Researcher: The target is ferrous iron transport protein A from Bacillota.

Target sequence: MISREVIYMNNKRLAMSSLPIGREGIVISIEANEHRRRFFDLGILPDTIVRAERYSPTGNPIAFNIRGTIIAIRRDEASNVLINMI

Starting minibinder sequence: SEEDEQFNKQLKKLPKETQQLIKELRKKAKKKGKKFQVAVDTEGKIIILITGKGSTKSIYINKKGRVQRVPPDKPAGELELDMPLKDFVKSQ

In silico complex, binder last:
């Protein structure tokens, strides 16, 4: 039987654009659209760990840390990436 | 170095005057022993992270080349800083 802690962690699925500053997530999937290849080229793949580092003053773009590299991704683009918050 | 290659890769997305100004900021940060990272989005907006001992400072530059900041204790969208990048660099 799955513990309450495991069930709670599974309920932490959210768009990467909603990842709170200072938190990490594991990429689950990327929407099948014209931008998927760009995410792949940026190194954003299933099982990739991403960390939200800073919002710009308008909230757009968002700076993510991906394998030690800082990438600036707009909120509407980041919403295409589903993560499991850890 | 890999750090220099990543920095230069991001910079070449920007106008030459902006590149020079950011290089000047990086030089100042590195003199203080701080890590300097630049990220440019698809619209040309720039986030700079300067990481020191136990802290990270951010600098945001809009498409018009203006440095902007929102006070930490105020609603988003109220700017406490809004100046040309060249003036900001001179002030550092």

Modeller: Every structure and binding outcome discussed here is a computational prediction, not a measurement.

Researcher: Does I47->F, in the binder's second strand, improve binding, or is it a liability?

Modeller: It improves predicted binding. Isoleucine touches the target's P61 and A63, while phenylalanine also reaches R54, Y55, S56, I62 and A72, so the ring probably fills this hollow more completely. Binder Q37 gains a hydrogen bond to the backbone of target I70, and binder S58 gains one to target R54. In exchange, binder T56 loses its backbone hydrogen bond to R54, and binder D41 and E43 stop resting against target R74. This mutant becomes the working design.

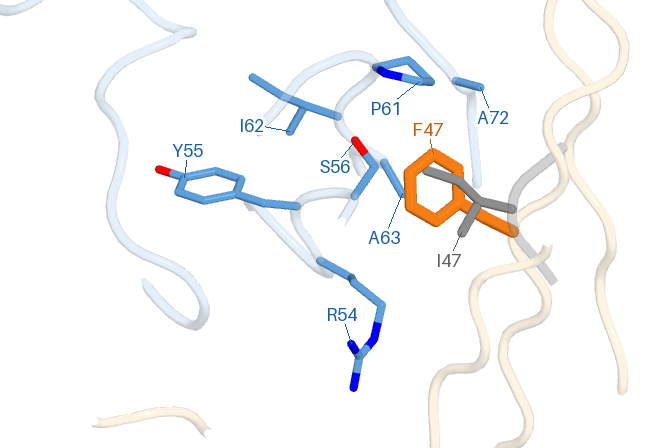
Close-up of I47->F, with the old side chain in gray, the new one in orange, and target R54, Y55, S56, P61, I62, A63 and A72 in blue. In every panel, a dashed line is a polar contact in that particular model; the text counts only contacts that most of the models share.

Researcher: Does binding get worse or better with F47->Y at the same position?

Modeller: Far worse, by prediction. Phenylalanine nestles among target residues including P61, A63 and A72, but the tyrosine mutant cannot be placed on the target with confidence. Its only addition is a hydroxyl, which may find neither room nor a hydrogen-bond partner. F47 stays.

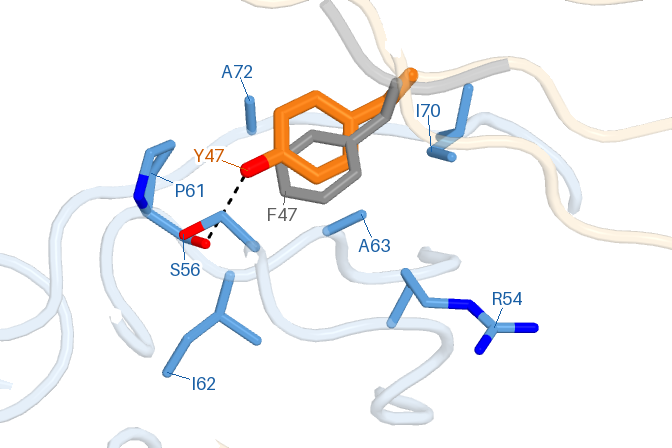
F47->Y, with target R54, S56, P61, I62, A63, I70 and A72.

Researcher: Could A39->M, in the binder's first strand, weaken the interaction?

Modeller: Yes, it is expected to weaken it greatly. Alanine lies against target I70, I71 and A72, and with methionine no reliable complex emerges. The strand probably sits too close to the target for a long side chain, even a hydrophobic one.

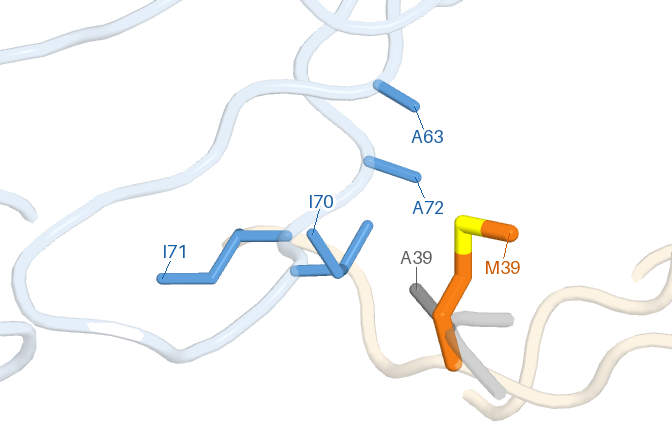
A39->M, with target A63, I70, I71 and A72.

Researcher: Is binding worse or better with Y60->I, in the binder's third strand?

Modeller: Much worse, as modelled. Tyrosine covers S56 and P57 in a target loop, whereas isoleucine leaves the binding arrangement uncertain. Aromatic rings often stack well on proline, and a shorter, branched side chain may be unable to replace that flat face.

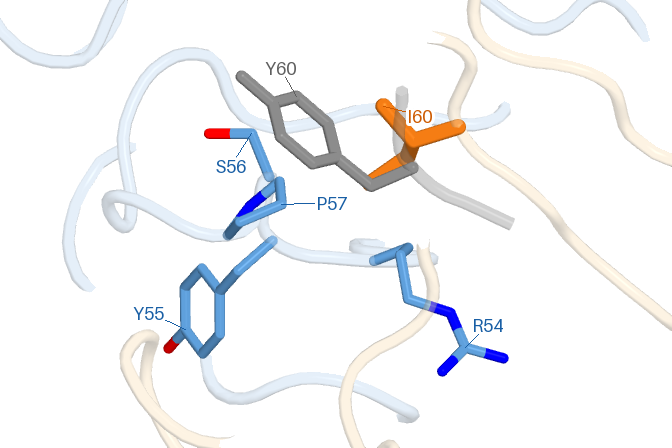
Y60->I, with target R54, Y55, S56 and P57.

Researcher: Does Y60->F help binding, or is it a liability?

Modeller: It helps predicted binding greatly. Phenylalanine keeps the contacts with target S56 and P57 and adds P61. Shedding the hydroxyl while keeping the ring plausibly lets it settle better against these nonpolar prolines. F60 joins F47 in the working design.

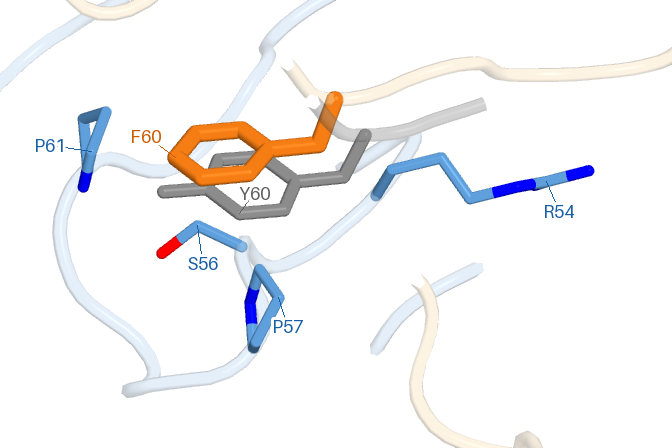
Y60->F, with target R54, S56, P57 and P61.

Researcher: Can you tell me whether binding gets worse or better with F60->V?

Modeller: The prediction is far worse. Phenylalanine spans target S56, P57 and P61, while valine gives no dependable placement. Together with the isoleucine result, this suggests that the position needs a ring's reach and shape as well as hydrophobicity. F60 stays.

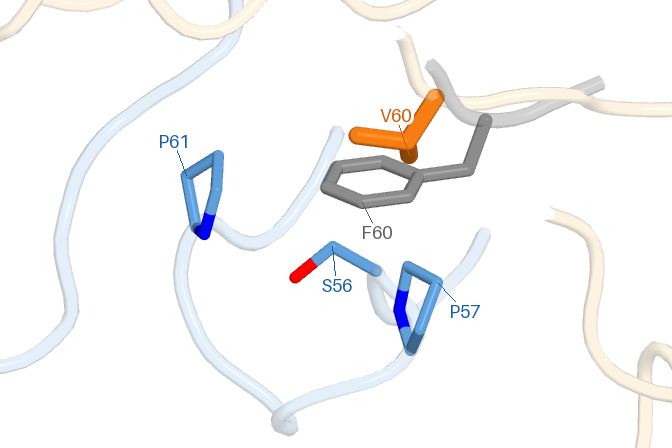
F60->V, with target S56, P57 and P61.

Researcher: Could K45->L, in the binder's second strand, weaken the interaction?

Modeller: Unlikely; computed binding stays similar. Leucine touches target P61 just as lysine does. Binder D41 gains contact and a salt bridge with target R74, and binder Q68 meets target P57, but these additions bring no clear benefit. The working design keeps K45.

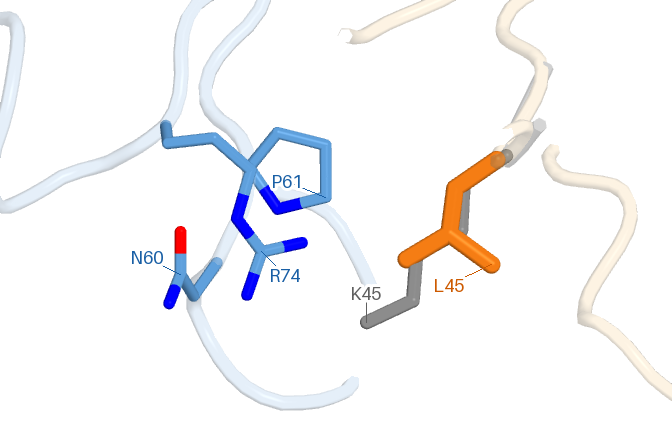
K45->L, with target N60, P61 and R74.

Researcher: Is binding worse or better with A39->V, in the first strand?

Modeller: Far worse, in the prediction. Valine retains alanine's contacts with target I70 and A72 but loses I71. Binder D41 also loses target A72, and binder F47 loses target Y55 and I62, although binder Q68 gains target P57. As with methionine, extra bulk seems to disturb a close fit.

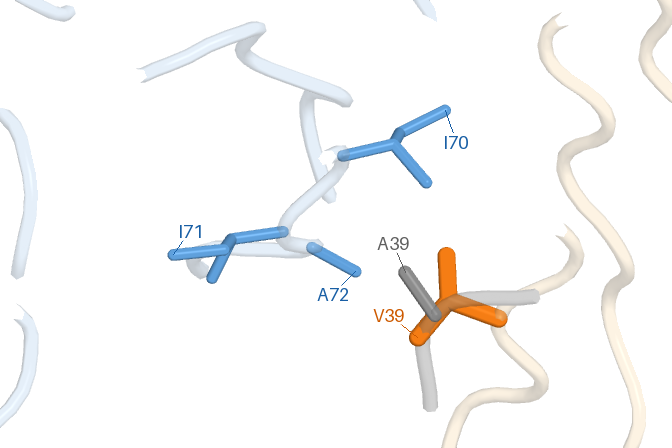
A39->V, with target I70, I71 and A72.

Researcher: Does T42->D, in the loop after the binder's first strand, improve binding, or is it a liability?

Modeller: It is a predicted liability. Threonine only grazes target R38 and R74, and aspartate makes no consistent contact despite their positive charges. Binder D41 loses target A72, and binder F60 loses target P61. The change may shift the loop and the binder's seating, so T42 stays.

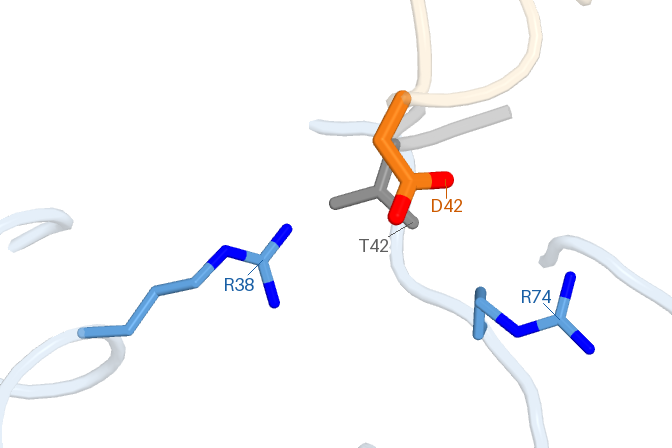
T42->D, with target R38 and R74.

Researcher: Does binding get worse or better with P75->Y, in a later binder loop?

Modeller: Much worse, as computed. Proline just brushes target P57, while tyrosine lies against target Y55 and G59. Those new contacts don't explain the decline. One possibility is that proline's rigidity holds the loop in a useful shape.

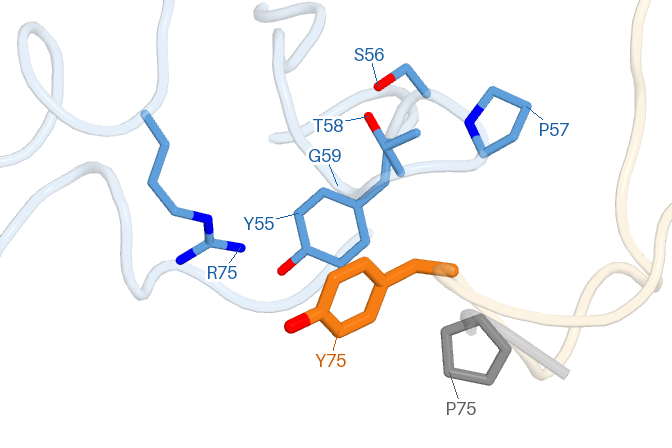
P75->Y, with target Y55, S56, P57, T58, G59 and R75.

Researcher: Could K45->E, in the second strand, weaken the interaction?

Modeller: Unlikely; it is predicted to strengthen it. Glutamate preserves lysine's contact with target P61 and forms a salt bridge with target R74. Binder D41 also gains contact and a salt bridge with that arginine. Leucine allows the same D41 bridge without a benefit, so glutamate's own negative charge probably makes the difference. E45 enters the working design.

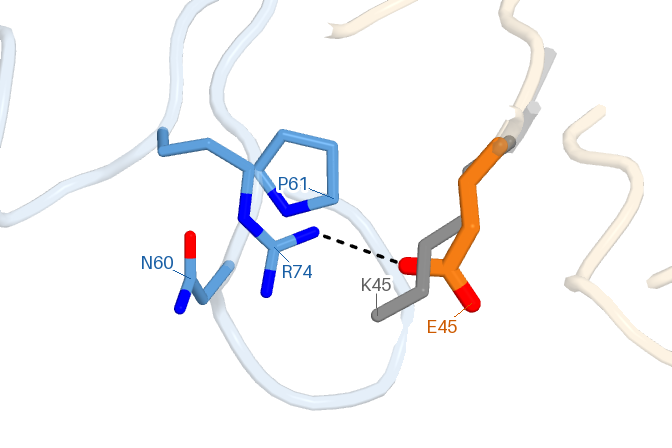
K45->E, with target N60, P61 and R74.

Researcher: Is binding worse or better with E43->Q, in the loop between the binder's first two strands?

Modeller: Neither; modelled binding is about the same. Both side chains lean on target R74. The charge at binder position 43 appears dispensable, perhaps because D41 and E45 already pair with the arginine. E43 stays.

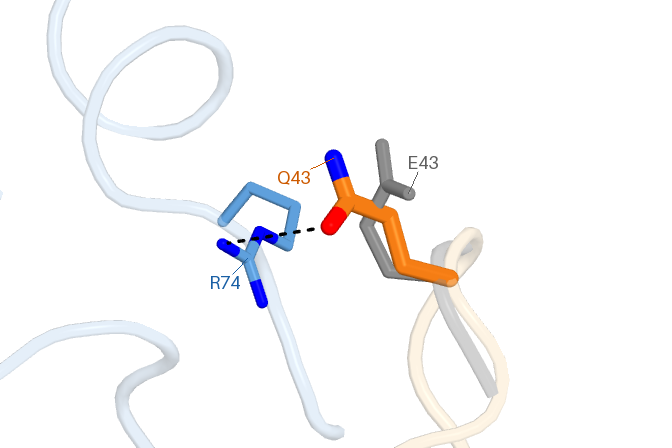
E43->Q, with target R74.

Researcher: Does D41->Q, in the binder's first strand, improve binding, or is it a liability?

Modeller: It is a large liability in the prediction. Glutamine still touches target P61, A72 and R74, but loses aspartate's salt bridge to R74. Binder E43 trades its close packing with R74 for a salt bridge, and binder Q37 loses its hydrogen bond to the backbone of target I70. Placement of the charge seems to matter, though glutamine's extra length may also hurt. D41 stays.

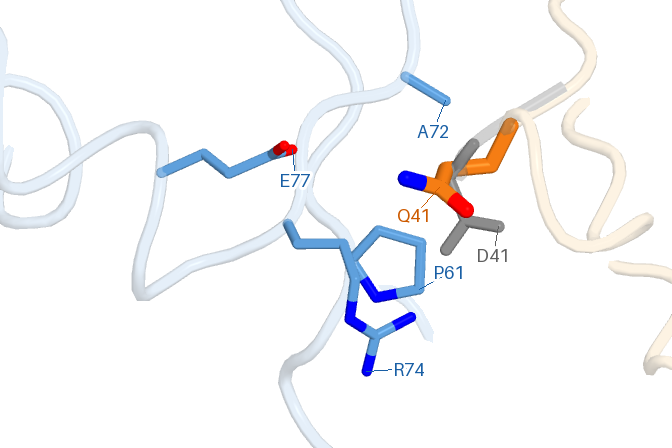
D41->Q, with target P61, A72, R74 and E77.

Researcher: Can you tell me whether binding gets worse or better with T56->D, in the binder's third strand?

Modeller: Most likely neither, going by the prediction. Threonine skims target R54, and aspartate finds no lasting contact. Simply putting an acid near an arginine does not ensure a salt bridge. T56 stays.

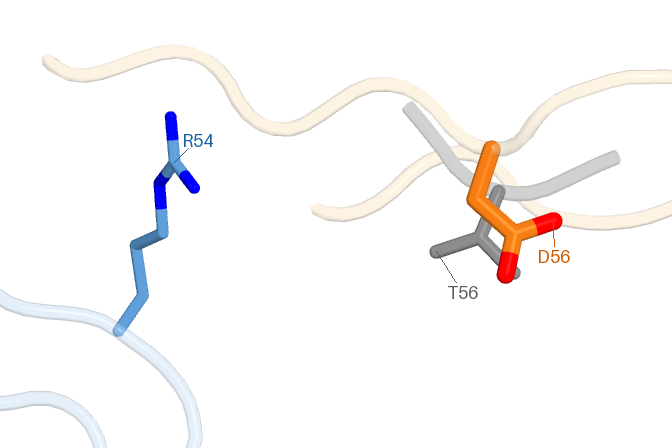
T56->D, with target R54.

Researcher: Could the loop change E43->F weaken the interaction?

Modeller: Unlikely; it is expected to stay similar. Phenylalanine rests against target R74, as glutamate does. With acidic, neutral polar and aromatic side chains faring alike, this position looks tolerant. The working design keeps E43.

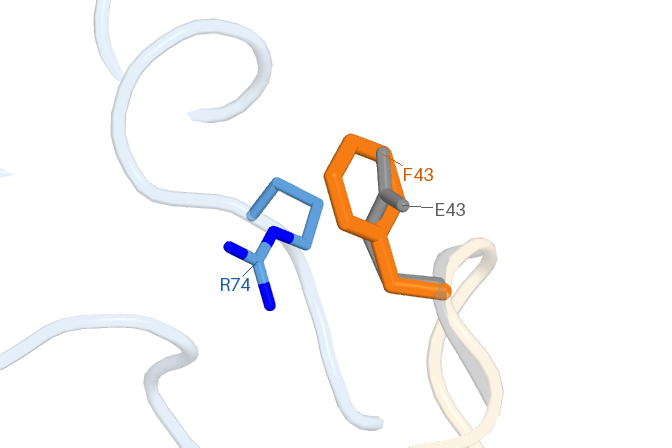
E43->F, with target R74.

Researcher: Is binding worse or better with Q6->M, in the binder's first helix?

Modeller: Neither; predicted binding is essentially unchanged. Glutamine touches target T69, while methionine has no persistent partner on the target, which suggests that this contact contributes little. Q6 stays.

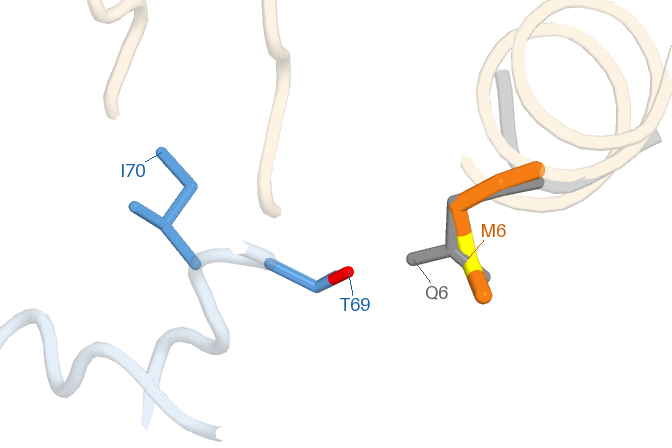
Q6->M, with target T69 and I70.

Researcher: Does V40->W, in the binder's first strand, improve binding, or is it a liability?

Modeller: It is a major liability, as modelled. Both residues make only marginal contact with target A72. Elsewhere, binder Q6 loses target T69, binder D41 loses target A72, and binder Q37 loses its hydrogen bond to the backbone of target I70. The bulky ring may disturb how the strand sits within the binder. V40 stays.

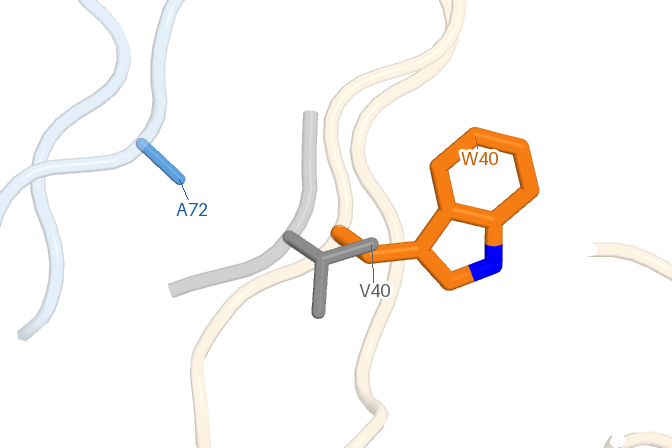
V40->W, with target A72.

Researcher: Which design comes out best overall?

Modeller: The one carrying I47->F, Y60->F and K45->E. It is predicted to bind far better than the start, with a confidently modelled interface.

Its sequence is: SEEDEQFNKQLKKLPKETQQLIKELRKKAKKKGKKFQVAVDTEGEIFILITGKGSTKSIFINKKGRVQRVPPDKPAGELELDMPLKDFVKSQ

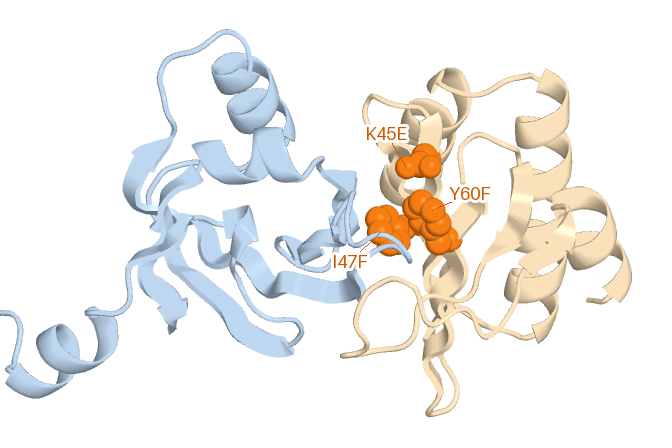
The whole final complex, with the target in pale blue, the binder in pale orange and the side chains that differ from the start as orange spheres.

Researcher: What does this target want from a binder?

Modeller: The predictions favor phenylalanine at binder position 47, in the hollow around target P61, A63 and A72, and at binder position 60, against target S56, P57 and P61. They favor a small alanine at binder position 39, facing target I70 to A72, and acidic side chains at binder positions 41 and 45 to pair with target R74. Hydrogen bonds from binder Q37 to the backbone of target G68 and I70, and from binder S58 to target R54, accompany this core, though no mutant tests them directly.

Binder positions 6, 43 and 56 tolerate the changes tried without benefiting. In the binder, the predictions argue against a ring hydroxyl at 47 or 60, branched aliphatic side chains at 60, added bulk at 39, glutamine at 41 and aspartate at 42. They also disfavor large aromatics in place of binder V40 and P75, even though those residues hardly reach the target.